# Shaping a nanobody against a Thermus nucleotidyltransferase domain

The target is a nucleotidyltransferase domain-containing protein from Thermus.

Target sequence: MATSLEQEKEAVLTALAPYLQGRGVKLILYGSHARGEAGRGSDLDLALLSPTPLGELLPLLRDVLEEAPVLHRVDLVDLGEVDPAFRERVLREGIVWAEF

Starting nanobody, numbered sequentially rather than by an antibody scheme: QVQLVESGGGSAQPGGSLRLSCAVSGSNFDILLMGWFRQAPGKQRELVARIITPINRTNYADSVKGRFTISRDNGWNTVYLQSNSLKPEDSAVYYCNVYIGNRVTNRVEEYWGQGTQVTVSS

Predicted complex (target, then binder):
Amino acid sequence: MATSLEQEKEAVLTALAPYLQGRGVKLILYGSHARGEAGRGSDLDLALLSPTPLGELLPLLRDVLEEAPVLHRVDLVDLGEVDPAFRERVLREGIVWAEF
Amino acid sequence: QVQLVESGGGSAQPGGSLRLSCAVSGSNFDILLMGWFRQAPGKQRELVARIITPINRTNYADSVKGRFTISRDNGWNTVYLQSNSLKPEDSAVYYCNVYIGNRVTNRVEEYWGQGTQVTVSS
């Protein structure tokens, strides 16, 4: 049986796949859940590493995830567009959840 | 498992050029981000350039924009830094830096090269 995080991972992947499949985009978990330090109410911190800018797709994906059956609030960023220092911090603790 | 092999450093005259290379080898990984940092004596290590895989988004330090170009050989996991119009202030040890996704653990892992000296005559 999948854990609560595993169930949310599956929900996230199911929600995003129709929009990302075949684009070569990687989904990376970071933050407290990646560090194993998540408390109750911790956001699910996710980053997309895309070969091309996501542009207006990113707001769409955020909306899609708000409707997904995920317990935690999901924070989604485009790793190619964030501040370089933040990108480095994300990568240092990241766990690759999927490649679309 | 993952090894970085840097090359292309050395001496140059002001206005000259050098091409640095960093080849990433090993098994069970995907490259996520590649780049170059540099460190001059008594200074902090600073970012020079980054390239996001598999293409195309690059970032440069302001001090090298227009002079340095980062690029990648898609077939061989090699990153290059073409360093043109070199100045004495570009003298530093240059380090290749990569982030990979480990296919076995799914962890993102960071690797650094050993460093290659670039010296531009004053």

Every structure here is predicted, and every statement about binding is inferred from those predictions rather than measured.

## Arginines in CDR2 and CDR3

The first mutant carries R57L in CDR2 and ranks worse than the starting design, which remains the reference, meaning the best design so far. The binder's Arg57 forms a salt bridge with Glu81 in a target loop, rests against neighbouring Gly80 and hydrogen-bonds to its backbone. Leucine cannot make these polar contacts, but the mutant has no reliable modelled pose, so it is unclear whether their loss or leucine's shape is responsible.

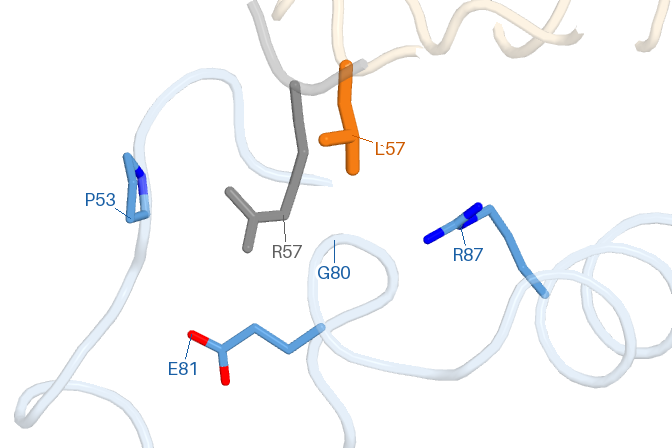
R57L, with the old side chain in gray, the new one in orange, and target residues Pro53, Gly80, Glu81 and Arg87 in blue. In every panel, a dashed line is a polar contact in that particular model; a bond that most other predictions lack is treated as absent in the text.

With R107E in CDR3, predicted affinity falls sharply. The binder's Arg107 lies against the target's Ile95 and donates a hydrogen bond to the backbone of target Ala34. Glutamate reverses the charge and cannot donate that bond, which may be why no convincing complex emerges.

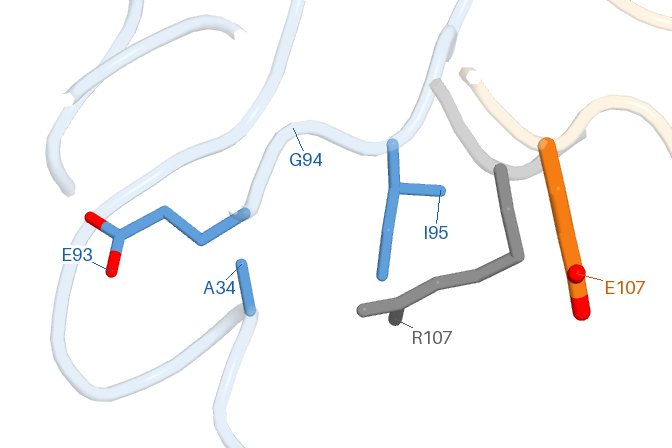
R107E beside target residues Ala34, Glu93, Gly94 and Ile95.

## Along the target's strands, helix and adjoining loop

L32Y, in CDR1, is expected to hurt badly. The binder's Leu32 sits against Lys26 and Leu49 on the target's strands, whereas the tyrosine mutant cannot be placed with confidence. A spot that suits leucine may have too little room for a long, rigid ring with a polar tip.

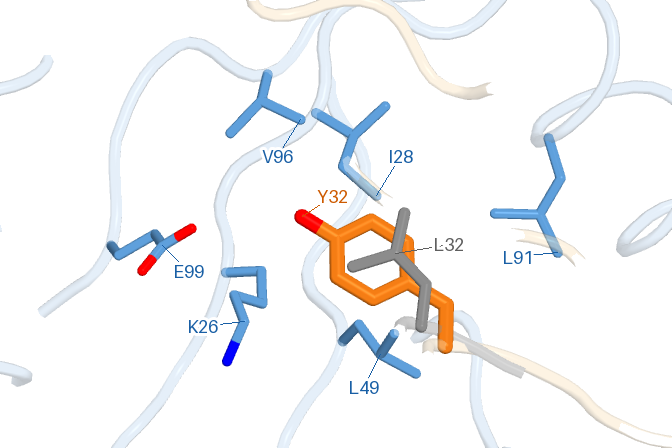
L32Y among target residues Lys26, Ile28, Leu49, Leu91, Val96 and Glu99.

Next door, L33Y ranks far lower than the reference. The binder's Leu33 touches Arg87 and Leu91, which lie a turn apart on a target helix and can both offer it nonpolar surface. With tyrosine the binding mode becomes uncertain, possibly because the ring cannot nestle against the helix as leucine does.

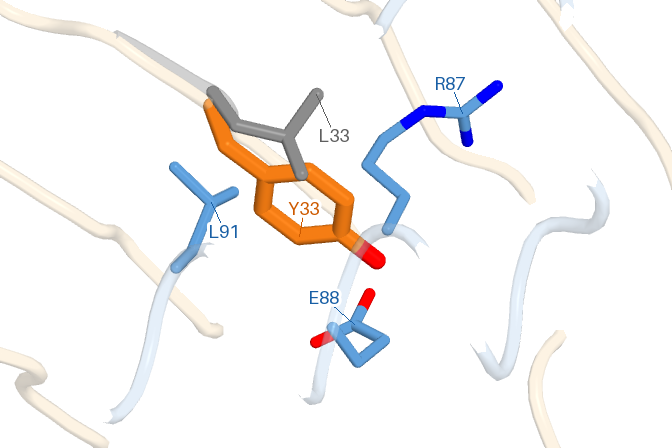
L33Y facing target residues Arg87, Glu88 and Leu91.

The CDR2 mutant N59K is expected to be a much weaker binder. In the reference, the nanobody's Asn59 hydrogen-bonds to the target's Arg87. Lysine is longer, cannot accept a hydrogen bond from arginine and brings a like charge toward it. Any of these could matter, and there is no dependable pose to tell them apart.

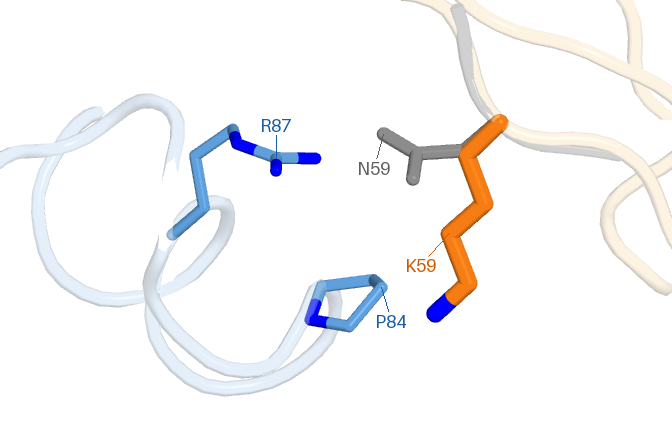
N59K near target residues Pro84 and Arg87.

R57I leaves predicted affinity about the same and is not carried forward. The binder's Ile57 still touches the target's Gly80, but gives up the backbone hydrogen bond and the salt bridge to Glu81. Meanwhile, binder Ile55 gains contact with target Ser50, which may compensate. Since isoleucine is tolerated where leucine ranks worse, losing the charge cannot by itself explain the leucine result, and side-chain shape probably contributes.

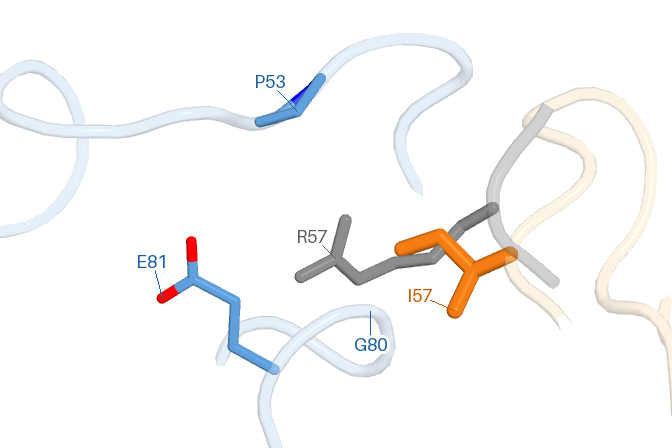
R57I with target residues Pro53, Gly80 and Glu81.

Predicted affinity falls steeply with Y99Q in CDR3. The binder's Tyr99 lies across Glu88, Leu91 and Arg92 of the target helix and also hydrogen-bonds to Glu88. Glutamine can form hydrogen bonds too, yet the mutant yields no trustworthy complex. This suggests that the ring's broad surface, or the reach it gives the hydroxyl, is important.

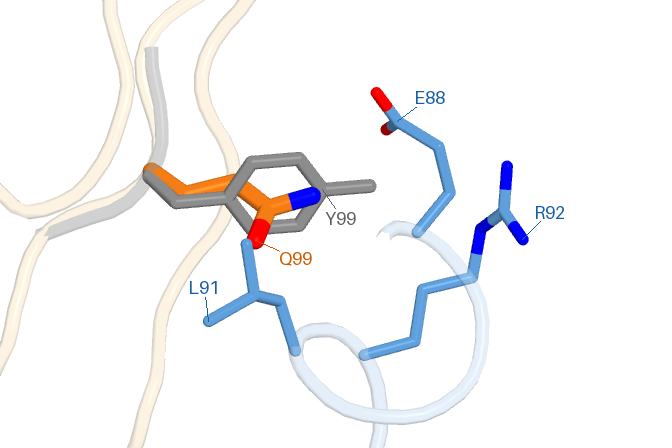
Y99Q alongside target residues Glu88, Leu91 and Arg92.

Back in CDR1, L33M ranks far worse. Methionine is hydrophobic and close to leucine in size, but the binder's contact with target Arg87 and Leu91 gives way to an uncertain pose. Taken with the tyrosine result, this implies that position 33 depends on leucine's compact, branched shape as well as its nonpolar character.

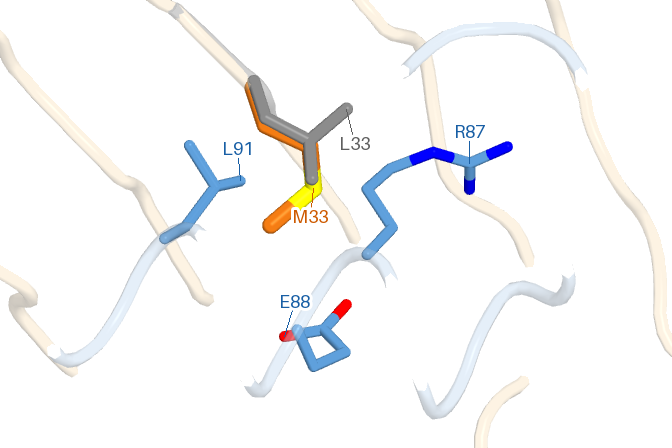
L33M next to target residues Arg87, Glu88 and Leu91.

## CDR2 and its neighbouring loops

With P54L in CDR2, predicted affinity rises sharply, and this mutant becomes the reference. The binder's Pro54 touches the target's Pro51, while Leu54 has no steady target contact in this model. The gains appear at binder Arg57, which now hydrogen-bonds to the backbone of target Ser50 and lies against Thr52 and Pro53 of the same chain. Proline restricts the backbone, so replacing it may let CDR2 settle differently and bring another side chain into play.

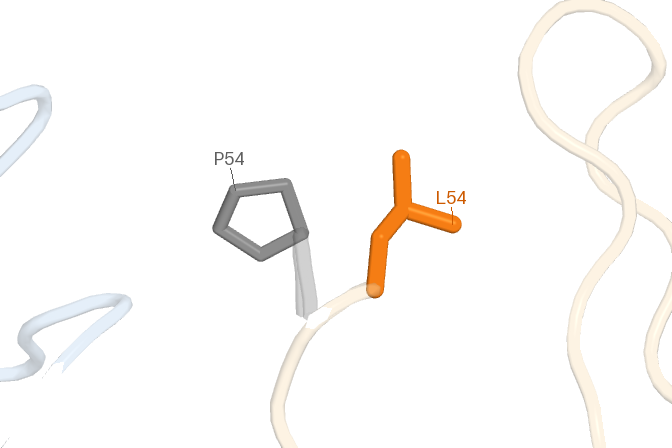
P54L, with no target residue close enough to be drawn.

Added to this new reference, L32V is expected to hurt a great deal. Valine is a carbon shorter than the binder's Leu32 and may not reach the target's Lys26 and Leu49, though the modelled complex is too uncertain to show this. With both a larger and a smaller residue ranking far lower, this CDR1 position appears to need a close fit.

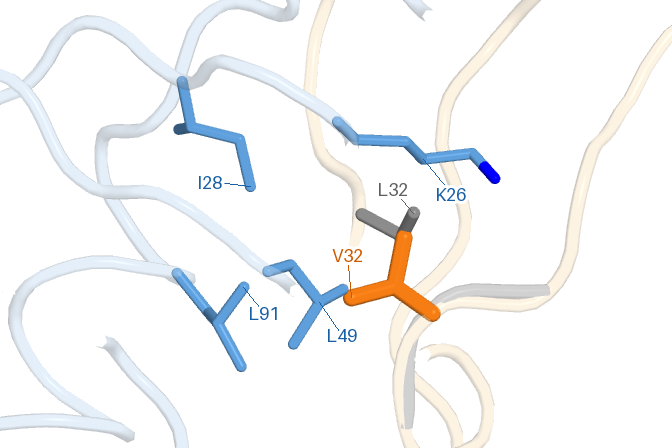
L32V among target residues Lys26, Ile28, Leu49 and Leu91.

The N59Q mutant ranks far lower than the reference. Glutamine keeps the amide with which binder Asn59 hydrogen-bonds to target Arg87 in the starting design, but holds it one methylene farther out, and no reliable pose results. Charge therefore cannot be the whole story at position 59. Lysine and glutamine are both longer than asparagine, which makes length a plausible shared problem.

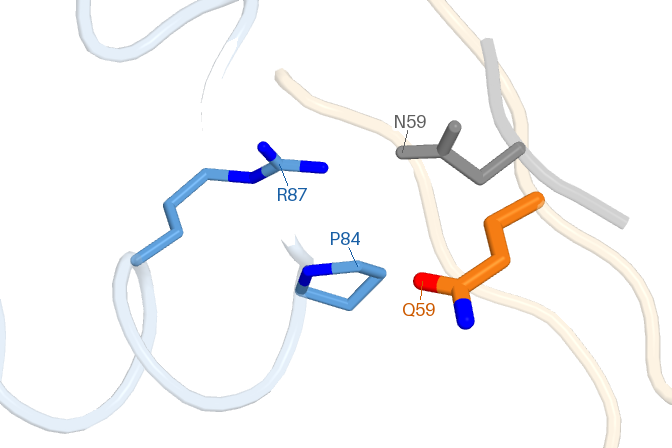
N59Q near target residues Pro84 and Arg87.

## The base and tip of CDR3

N97S, at the base of CDR3, is expected to help, and it joins P54L in the reference. Neither asparagine nor serine at this binder position makes steady contact with the target. Elsewhere, binder Asn59 gains contact with the target's Pro84. A smaller residue may let the loops adjust, but the contacts do not directly explain the improvement.

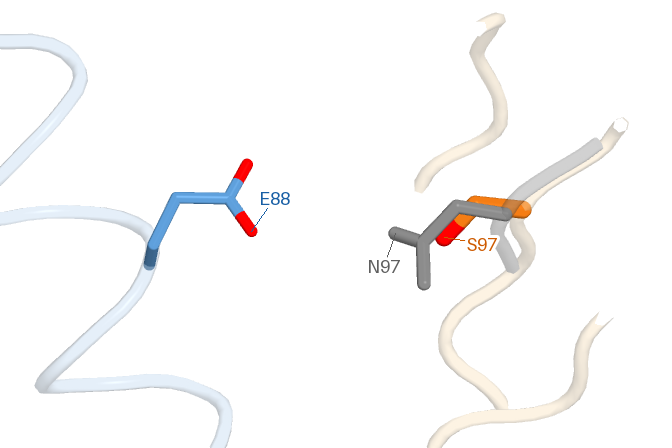
N97S with target residue Glu88.

Tried on this updated reference, R107E again ranks far worse. Here the binder's Arg107 only rests against target Ile95, without the earlier hydrogen bond to Ala34, and the glutamate mutant still lacks a credible pose. Loss of that bond thus cannot account for both results. Charge reversal near the target's Glu93, or poorer packing against Ile95, would fit both.

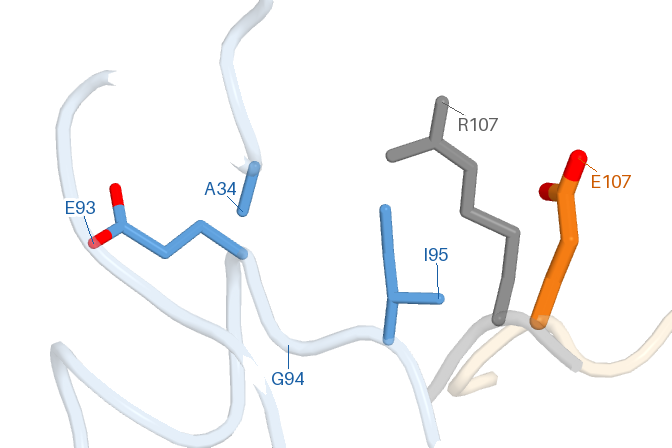
R107E shown with target residues Ala34, Glu93, Gly94 and Ile95.

## Facing the target's loops and helix

R57K is expected to make a much weaker binder. In the current reference, the nanobody's Arg57 forms salt bridges with target Asp78 and Glu81 and hydrogen-bonds to the backbones of Ser50 and Gly80. It also lies against the target's Pro51, Thr52, Pro53 and Gly80. Lysine keeps the charge but lacks the flat guanidinium group that can bond in several directions, and the mutant cannot be positioned reliably. Geometry again seems to matter more than charge alone. Isoleucine is tolerated in the starting design, but there this wider network is absent.

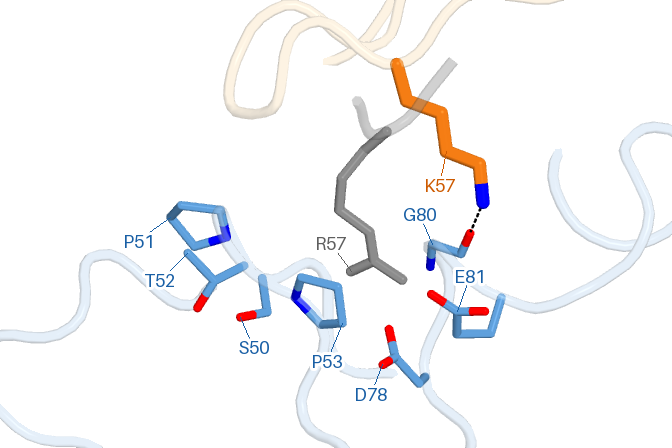
R57K amid target residues Ser50, Pro51, Thr52, Pro53, Asp78, Gly80 and Glu81.

The CDR2 replacement I55N ranks higher and is carried forward. The binder's Ile55 has no steady target contact in the reference, whereas Asn55 meets the target's Pro51. Binder Leu54 also gains contact with target Ser50, and binder Asp30 forms a salt bridge with target Lys26. In exchange, binder Ile52 leaves target Leu49, and Arg57 loses its hydrogen bond to the target's Ser50 and its contact with Pro53. Asparagine is often comfortable in turns, so the benefit may come from a reseated loop.

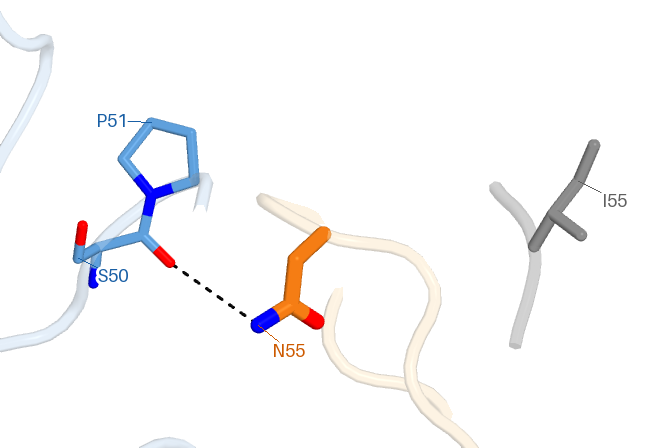
I55N beside target residues Ser50 and Pro51.

With L33K in CDR1, predicted affinity falls a long way. The binder's Leu33 still rests on target Arg87 and Leu91 in the reference, while the lysine mutant has no well-defined binding mode. A positive charge beside arginine and a nonpolar side chain is likely to be unfavorable. Like tyrosine and methionine, lysine also lacks leucine's shape.

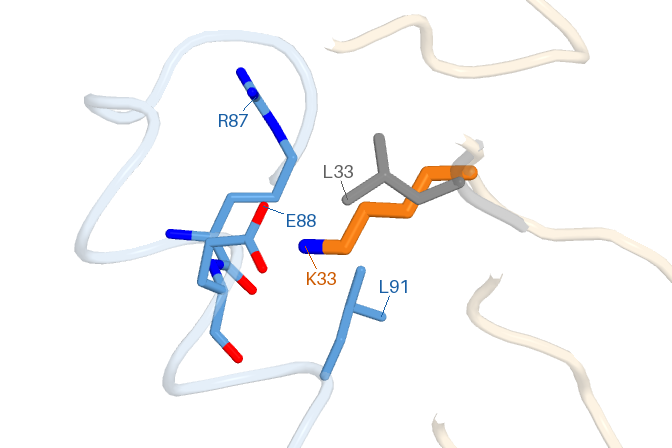
L33K facing target residues Arg87, Glu88 and Leu91.

## The interface as a whole

The best design overall combines P54L, I55N and N97S, and it ranks far better than the start, with a confidently predicted interface.

Final sequence: QVQLVESGGGSAQPGGSLRLSCAVSGSNFDILLMGWFRQAPGKQRELVARIITLNNRTNYADSVKGRFTISRDNGWNTVYLQSNSLKPEDSAVYYCSVYIGNRVTNRVEEYWGQGTQVTVSS

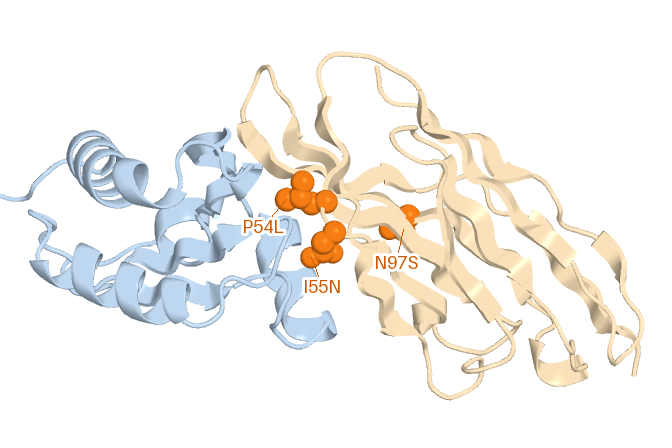
The whole final complex, with the target in pale blue, the binder in pale orange and the side chains changed by P54L, I55N and N97S as orange spheres.

The predictions favor a binder that fits closely against the target's helix and strands. That means leucine at binder position 32 against Lys26 and Leu49, leucine at 33 against Arg87 and Leu91, and tyrosine at 99 to cover Leu91 and Arg92 while hydrogen-bonding to Glu88. The final model also has a salt bridge from binder Arg50 to target Glu88, and backbone hydrogen bonds from binder Asn106 and Val108 to target Val96 and Gly94, respectively, although no mutant tests these positions.

Around this core, the predictions favor arginine at binder position 57, facing the target's Gly80 and Glu81, and a short asparagine at 59, which ends up against target Pro84. Arginine is strongly preferred to glutamate at 107, even though it has no steady contact in the final model. The changes to avoid are a different size or shape at 32 or 33, loss of the ring at 99, longer side chains at 59, leucine or lysine at 57, and a negative charge at 107. Even conservative replacements can be costly at established contacts. The predicted gains come instead from leucine at 54, asparagine at 55 and serine at 97, which seem to act largely by changing how other binder residues meet the target.